Editing a minibinder against a marine hydroxylase domain

The target is an aspartyl/asparaginyl/proline hydroxylase domain-containing protein from a marine metagenome.

Target sequence: MDYKIEDNFLDKDTFKFIEDQLMGTQFPWYFQPGVVEEGDDGLWTYLAHQFFAENRQQSNYMQVLQPFIDMLKPRALIRVKANCYPRSETSHQHNFHIDCDYTHNLALLSINTCNGFTVLEDGTKIESKRNRLLLIDGSTKHASTTCTDAQIRVNVGVNFF

Starting binder: MKKKKYFELPPDFLPKSQREFIEQIRKEKKEKKKEIGDEDVEIFIEIPLKQLLEILKQIEKHS

Computed backbone of the complex, before any changes:
């Protein structure tokens, strides 16, 4: 399974600004009810914030992410979404999924360091490290886990061509 | 009153009608059983980060 990791992807000041906005006390998260099934691959509840989808901006916070998006040099954006996984007592892996069934890029930027993972279909676990970029084909199966060592795990995913 | 393994909003966080709406959404998602794809973001219930962290602290104290 092909993937690329780039640590310290954004310069310190750019990343700090994004971090401060997404981790700000007033930053709005939207509760995702999940399917409430218990199990290793169940889709548990989490929170999300969608900045861009359906060929339009969906959040006034979109411009906060523009320096990150610009670094990716996209030909076209598909979706920009942040995820927030609350801490659980033991690590939980949400269901494997694909983002879109056509070949495209998924860039996943970790906002905070924690013991949560992005898990690839072949079982490879990618650690959550502050300012780490993971680049994969978003049409391939991948999953997110919760963490146990921070209150929340936050990342930003950009799907693009 | 079983302790859930996953994050759930406190019972008193939402009015009854909103809690019932959440359960209807869950039922519809379960019936569709479609799987694997990443779903649209529900924008129904907004929680500022400060409030989320306060909820998580309360859950931790009760466990």
């Amino acid at each position: 399974m092909d993937y690329k990791i780039e640590d310290n992807f954004l310069d310190k000041d750019t990343f700090k600004f994004i971090e401060d906005q997404l981790m700000g006390t007033q930053f709005p998260w939207y509760f995702q009810p999940g399917v409430v099934e218990e199990g290793d691959d169940g889709l548990w509840t989490y929170l999300a914030h969608q900045f861009f989808a359906e060929n339009r901006q969906q959040s006034n916070y979109m411009q906060v992410l523009q320096p990150f998006i610009d670094m990716l040099k996209p030909r076209a954006l598909i979706r920009v979404k942040a995820n927030c996984y609350p801490r659980s007592e033991t690590s939980h892996q949400h269901n494997f999924h694909i983002d879109c069934d056509y070949t495209h890029n998924l860039a996943l930027l970790s906002i905070n360091t924690c013991n949560g993972f992005t898990v690839l279909e072949d079982g490879t676990k990618i650690e959550s490290k502050r300012n780490r970029l993971l680049l994969i084909d978003g049409s391939t199966k991948h999953a997110s886990t919760t963490c146990t060592d921070a209150q929340i795990r936050v990342n930003v995913g950009v799907n693009f061509f | 009153m079983k302790k859930k393994k996953y994050f759930e909003l406190p019972p008193d966080f939402l009015p009854k009608s909103q809690r019932e709406f959440i359960e209807q959404i869950r039922k519809e998602k379960k019936e569709k059983k479609k799987e694997i794809g990443d779903e649209d973001v529900e924008i129904f219930i907004e929680i500022p980060l400060k409030q989320l962290l306060e909820i998580l602290k309360q859950i931790e104290k009760h466990s």

Every structure and every effect on binding described here is a computed prediction, not a measurement.

The first mutant is F21L. So here's the deal: it is predicted to bind the target better than the starting design. Position 21 sits in the binder's first helix, and neither phenylalanine nor leucine holds a steady contact there. Elsewhere, binder Glu35 gains a backbone hydrogen bond with target Ile98 and a salt bridge with target Lys141, while binder Asp38 loses both its salt bridge with target Arg79 and its proximity to the like-charged target Asp99. The benefit may be indirect, perhaps from the smaller side chain letting the helix settle differently. F21L becomes the best design so far.

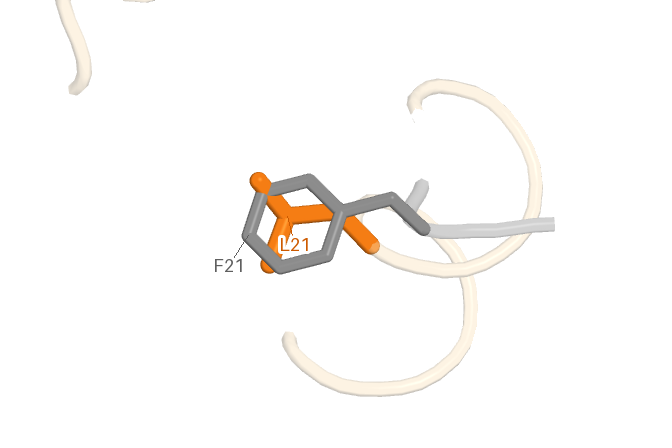
Close-up of F21L, with no target residue near enough to draw; in the close-ups, old side chains are gray, new ones orange and target residues blue. Each close-up shows one of several predicted models, with close polar atoms joined by dashes; the text follows the consensus of the predictions, so the two can differ.

The I25V/I43V mutant keeps about the same predicted affinity. Each edit trims a methyl group from the binder, one in the first helix and one in the second strand. Val25 still rests against target Pro33 and Val43 against target Tyr30, so the extra carbons seem dispensable. Neither edit is kept.

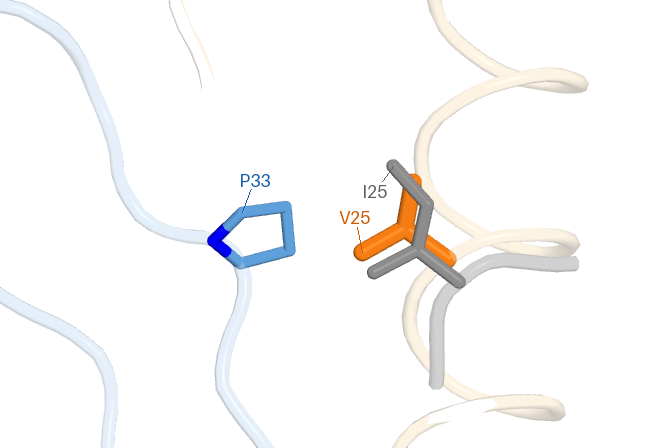
Close-up of I25V with target Pro33.

With Y6F/I47V/S63Q, predicted affinity falls sharply. In the binder's first strand, Phe6 lies against target Trp44, where tyrosine lay against Leu43. In the second strand, Val47 retains the backbone hydrogen bond to target Trp29 and the contact with target Leu47, and adds target Phe31. Binder position 63 stays free of steady contacts, and binder Ile22 loses target Pro33. These modest shifts don't explain so large a drop, and the mutant is set aside.

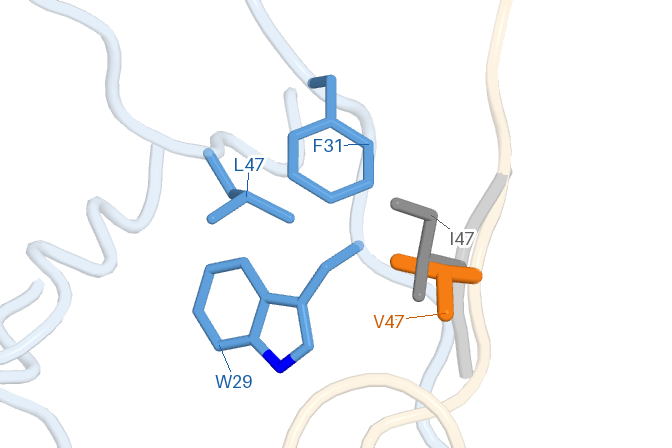
Close-up of I47V with target Trp29, Phe31 and Leu47.

Next comes I47M/K57W, which is predicted to bind far worse. Binder Ile47 had its backbone bonded to target Trp29 and its side chain against target Leu47, while Lys57, in the binder's second helix, only grazed target Gln151. The mutant has no reliable placement on the target. Methionine may support the strand less well than a branched residue, or the bulky tryptophan may get in the way.

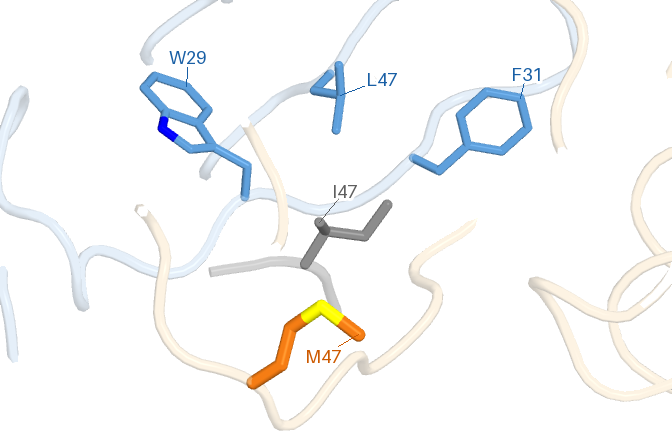
Close-up of I47M laid onto the earlier design's pose, with target Trp29, Phe31 and Leu47.

The Y6M/E35W mutant holds on to its predicted affinity. Binder Met6 trades tyrosine's contact with target Leu43 for Val36, Trp44 and Thr45. At the binder's position 35, in the first helix, tryptophan gives up the bonds to target Ile98 and Lys141 and leans on target Leu43. New nonpolar contacts may be offsetting lost polar ones, or those bonds may never have mattered much. The best design so far still carries only F21L.

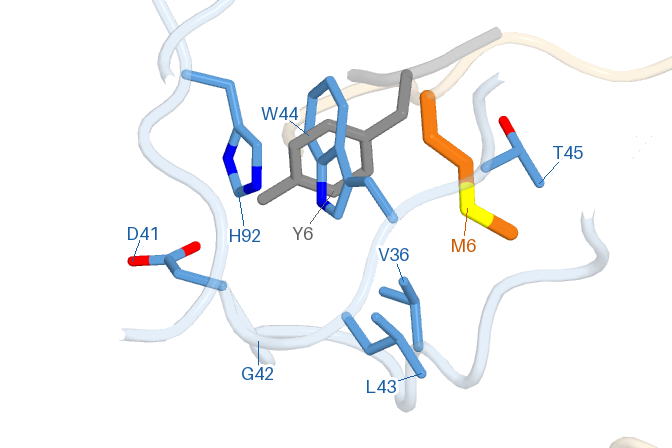
Close-up of Y6M with nearby target residues, including Val36, Leu43, Trp44 and Thr45.

For Q18M/I43V, predicted affinity increases. Gln18, in the binder's first helix, had no steady partner, and methionine just reaches target Leu43, Thr45 and Pro86. Binder Val43 lets go of target Tyr30, and the whole binder shifts. Its Tyr6 now meets target Tyr30, its Leu21 target Phe31 and its Ile22 target Leu43, while its Phe7 leaves target Phe31, Thr45 and Pro86. A greasier helix face plausibly suits this largely nonpolar patch, though neither edit is tested alone. Both join F21L in the best design so far.

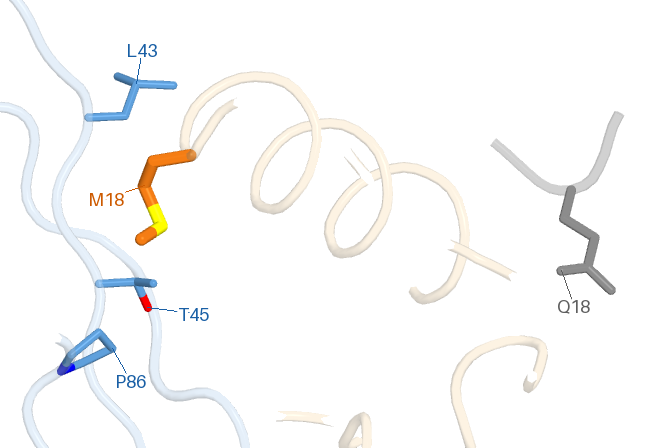
Close-up of Q18M, with the old binder laid onto the new pose beside target Leu43, Thr45 and Pro86.

Here's the deal with R19K/K50E: it is expected to bind about the same. Arg19, in the binder's first helix, only brushed target Asp41 and Leu43, and lysine has no steady contact. Early in the second helix, Glu50 keeps lysine's packing and backbone hydrogen bond with target Thr25. A backbone bond needs no particular charge, which may be why the reversal is tolerated. Elsewhere, binder Met18 gains target Phe31 as binder Ile45 loses it. The edits are not carried forward.

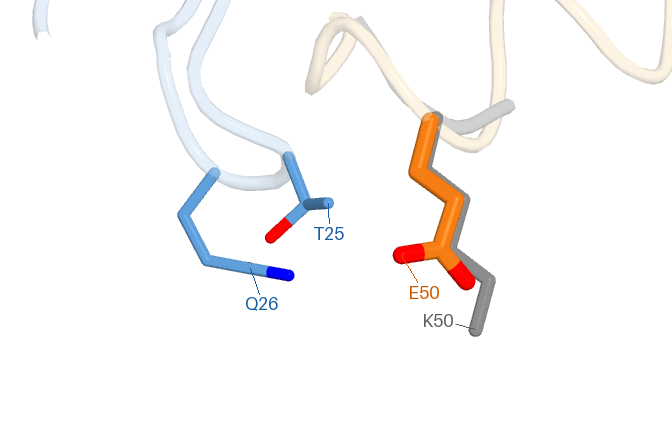
Close-up of K50E with target Thr25 and Gln26.

The I45V/E46L/L53M mutant loses a great deal of predicted affinity. In the binder's second strand, Ile45 had packing and a backbone hydrogen bond with target Phe31, whereas valine only skims that region. Binder Leu46 still touches target Pro28 but lacks glutamate's packing and hydrogen bond with target Tyr30, a bond no leucine side chain can make. In the second helix, Met53 keeps target Ile152 and adds Gln151. A loosened strand pairing is one plausible cause, but the edits can't be separated, and all are dropped.

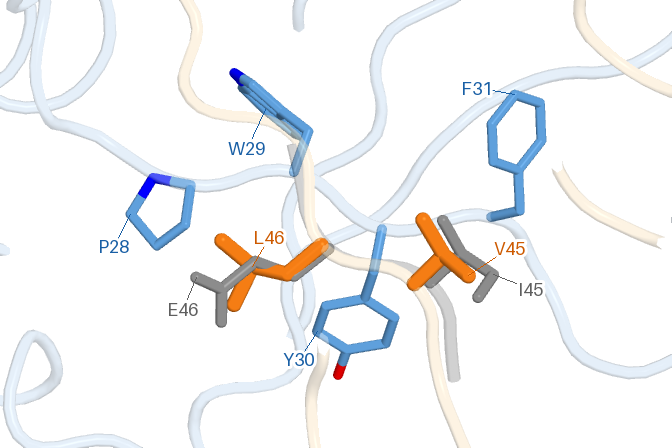
Close-up of E46L and I45V with target Pro28, Trp29, Tyr30 and Phe31.

Predicted affinity for M18N/L56N drops steeply. Binder Asn18 makes only glancing contact with target Gly42 and Leu43. In the second helix, Leu56 sat against target Pro86, and asparagine hardly reaches that residue or Gln151. Binder Leu53 also loses target Ile152, although binder Leu49 picks it up and binder Glu60 forms a salt bridge with target Arg87. Polar amides are probably poor substitutes for greasy side chains around the target's proline ring. The mutant is discarded.

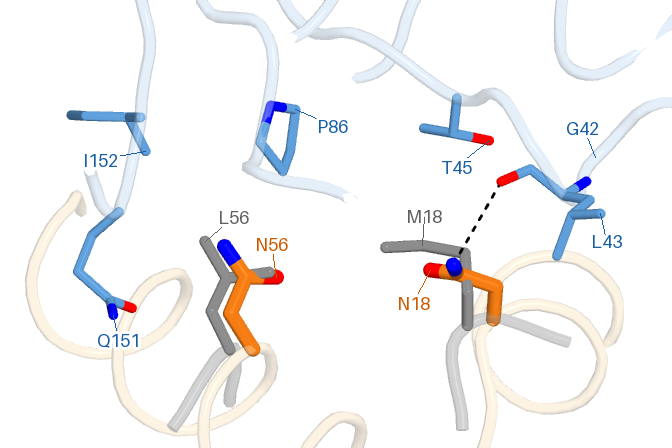
Close-up of L56N and M18N with nearby target residues, including Gly42, Leu43, Pro86 and Gln151.

The single edit L53V is predicted to bind much worse. Binder Leu53 nestles against target Ile152, and with valine there is no dependable model of the complex. Valine is shorter, branches close to the backbone and is less at home in a helix, so it could cost both reach and helix stability. With no other edit involved, the loss belongs to this position. Leucine stays.

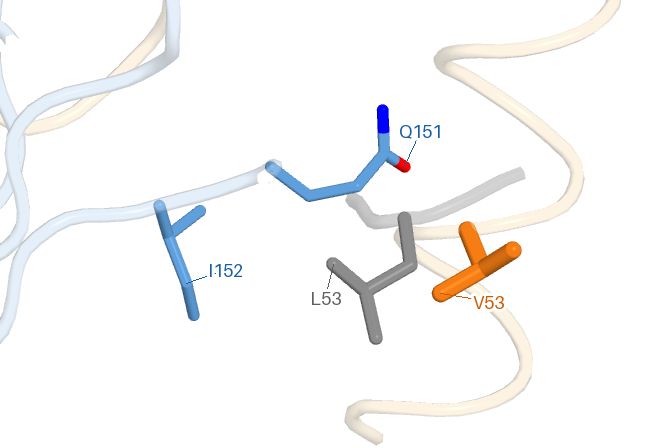
Close-up of L53V laid onto the earlier design's pose, with target Gln151 and Ile152.

The L21Q/I22A/L49V mutant gives up much of its predicted affinity. In the binder's first helix, Leu21 covered target Phe31, and Ile22 covered target Leu43, Trp44 and Thr45. Binder Leu49, at the start of the second helix, lay against target Met23, Gly24 and Trp29, with backbone bonds to Thr25 and Phe27. The mutant finds no convincing position. Stripping nonpolar surface from both helices together may be too much, and none of these edits is kept.

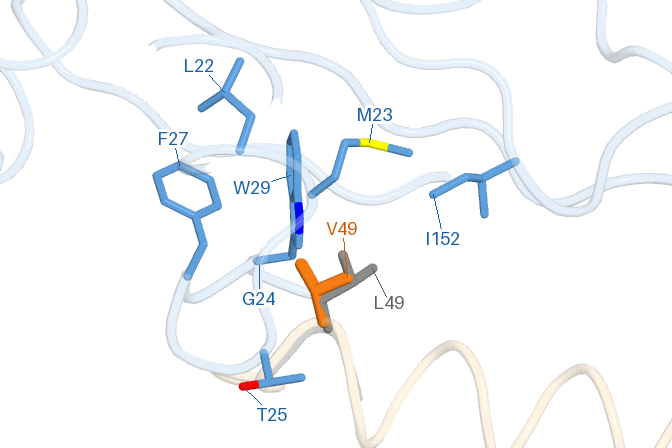
Close-up of L49V with nearby target residues, including Met23, Gly24, Thr25, Phe27 and Trp29.

With I47Y/S63R, modelled affinity decreases sharply. Binder Ile47 fitted against the rings of target Trp29 and Phe31, while Ser63, at the binder's tail, had no steady partner. The new contacts are unknown because the placement is too uncertain. A tyrosine ring could well crowd that aromatic patch, which would fit the result for the methionine mutant, but both came with a second edit. The best design so far is unchanged.

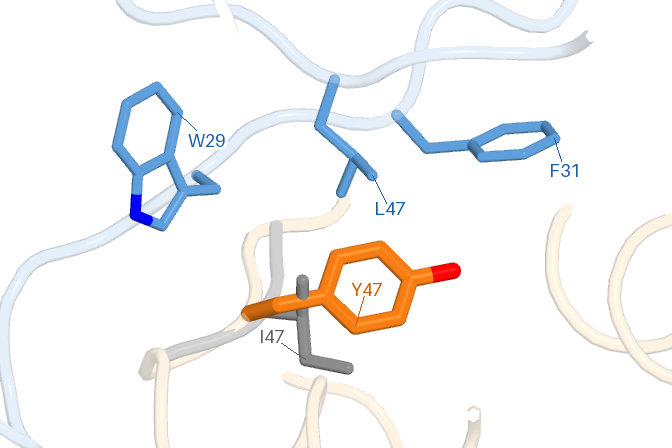
Close-up of I47Y with target Trp29, Phe31 and Leu47.

The deal with K50N/L53P is that it is predicted to bind far more weakly. Binder Lys50 held target Thr25 and binder Leu53 held target Ile152, but the mutant yields no trustworthy complex. Proline is the likelier cause, since it lacks the backbone NH that a helix relies on and position 53 has already proved sensitive. Asparagine may contribute too. Both edits are left behind.

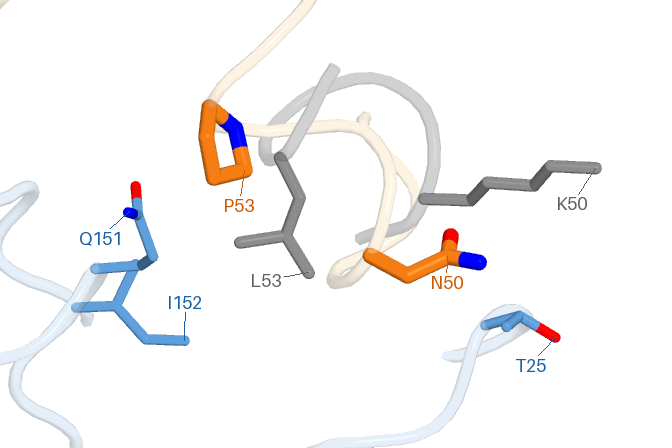
Close-up of K50N and L53P with target Thr25, Gln151 and Ile152.

The I25V/P48S/S63Q mutant gains predicted affinity. Binder Val25 keeps isoleucine's contact with target Phe31. Where the binder's second strand meets its second helix, Pro48 rested on target Gln26, and serine only lightly touches Thr25 and Phe27. At the tail, Gln63 reaches target Glu89, where serine had no steady contact. Serine often caps the start of a helix and might ease this junction, and the longer glutamine might also help, but neither idea is isolated. All three edits enter the best design so far.

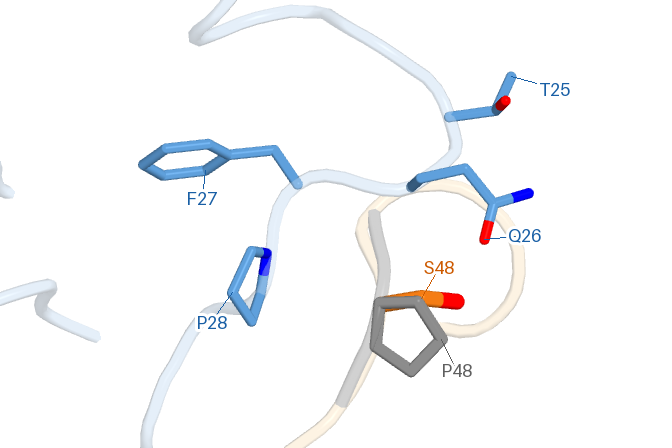
Close-up of P48S with target Thr25, Gln26, Phe27 and Pro28.

For I47V/E60K, predicted affinity is maintained. Binder Val47 preserves the backbone bond to target Trp29 and the packing on Trp29 and Phe31. This suggests valine was not the sole trouble in Y6F/I47V/S63Q, although the binder has since shifted. In the second helix, Glu60 scarcely touched target Arg87. Lysine lies against it despite their shared positive charge, and binder Gln63 gains a hydrogen bond to the same arginine, perhaps compensating. The edits are not adopted.

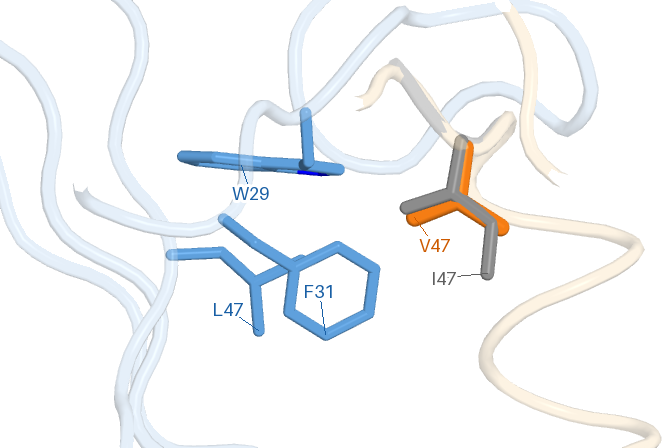
Close-up of I47V with target Trp29, Phe31 and Leu47.

The I47V/L49N mutant is predicted to bind about as well as the best design so far. Binder Val47 keeps its backbone bond to target Trp29 and its packing on Phe31. Binder Asn49 replaces leucine's packing on target Met23 and Gly24 with hydrogen bonds to their backbone. It also adds a hydrogen bond to target Trp29, while still touching Thr25 and Trp29 and bonding to the Phe27 backbone. This site apparently accepts a polar side chain that finds partners. With no gain, neither edit is retained.

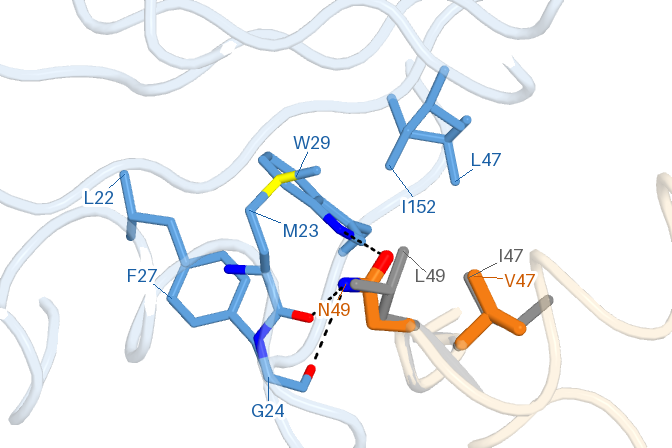
Close-up of L49N and I47V with nearby target residues, including Met23, Gly24, Phe27 and Trp29.

The E46R/K50R/L53K mutant suffers a large loss of predicted affinity. Binder Glu46 lay on target Pro28 and hydrogen-bonded to Tyr30, Lys50 held target Thr25, and Leu53 met target Ile152. No credible arrangement emerges for the mutant. Lysine brings a charge to a nonpolar contact, and arginine cannot accept a hydrogen bond as glutamate does, so there is more than one possible cause. The mutant is set aside.

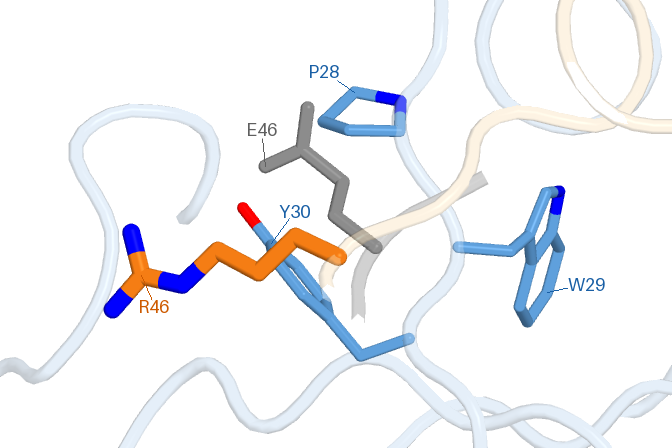
Close-up of E46R with target Pro28, Trp29 and Tyr30.

The best design overall carries Q18M/F21L/I25V/I43V/P48S/S63Q. It is predicted to bind far better than the start, with a confidently modelled interface.

Final binder: MKKKKYFELPPDFLPKSMRELIEQVRKEKKEKKKEIGDEDVEVFIEISLKQLLEILKQIEKHQ

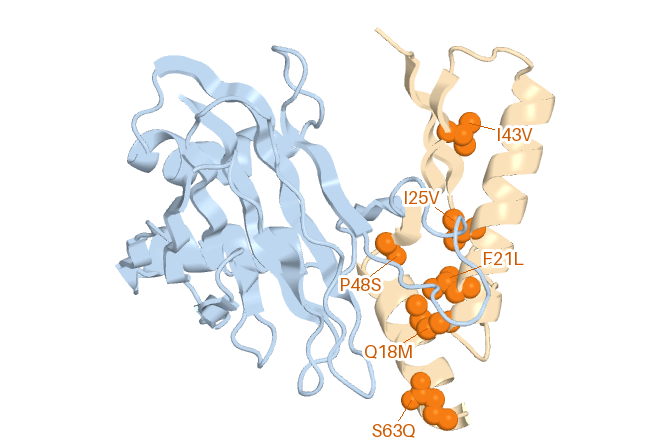
The final complex, with the target pale blue, the binder pale orange and side chains that differ from the start shown as orange spheres.

The predictions favor a binder that pairs a strand with the target's Trp29 to Phe31 stretch. That means branched, nonpolar side chains at binder positions 45 and 47, with isoleucine or valine at 47, and glutamate at 46 to bond with target Tyr30. In the first helix they favor nonpolar residues at 18, 21, 22 and 25, facing target Phe31, Val36, Leu43 and Thr45.

In the binder's second helix, the clearest preference is leucine at 53 against target Ile152, supported by leucine at 56 against target Pro86. Binder positions 49 and 50 grip the backbone of the target's Thr25 to Phe27 loop and allow some variety: leucine or asparagine at 49, and lysine or glutamate at 50. Binder Ser48 and Gln63 belong to the favored combination, though their separate roles are unknown.

The predictions argue most directly against valine at binder position 53, and every other replacement there also comes with a large computed loss. Less certainly, because the edits came in groups, they disfavor long or bulky residues at 47, giving up Glu46, and small or polar replacements on the nonpolar faces of the two helices.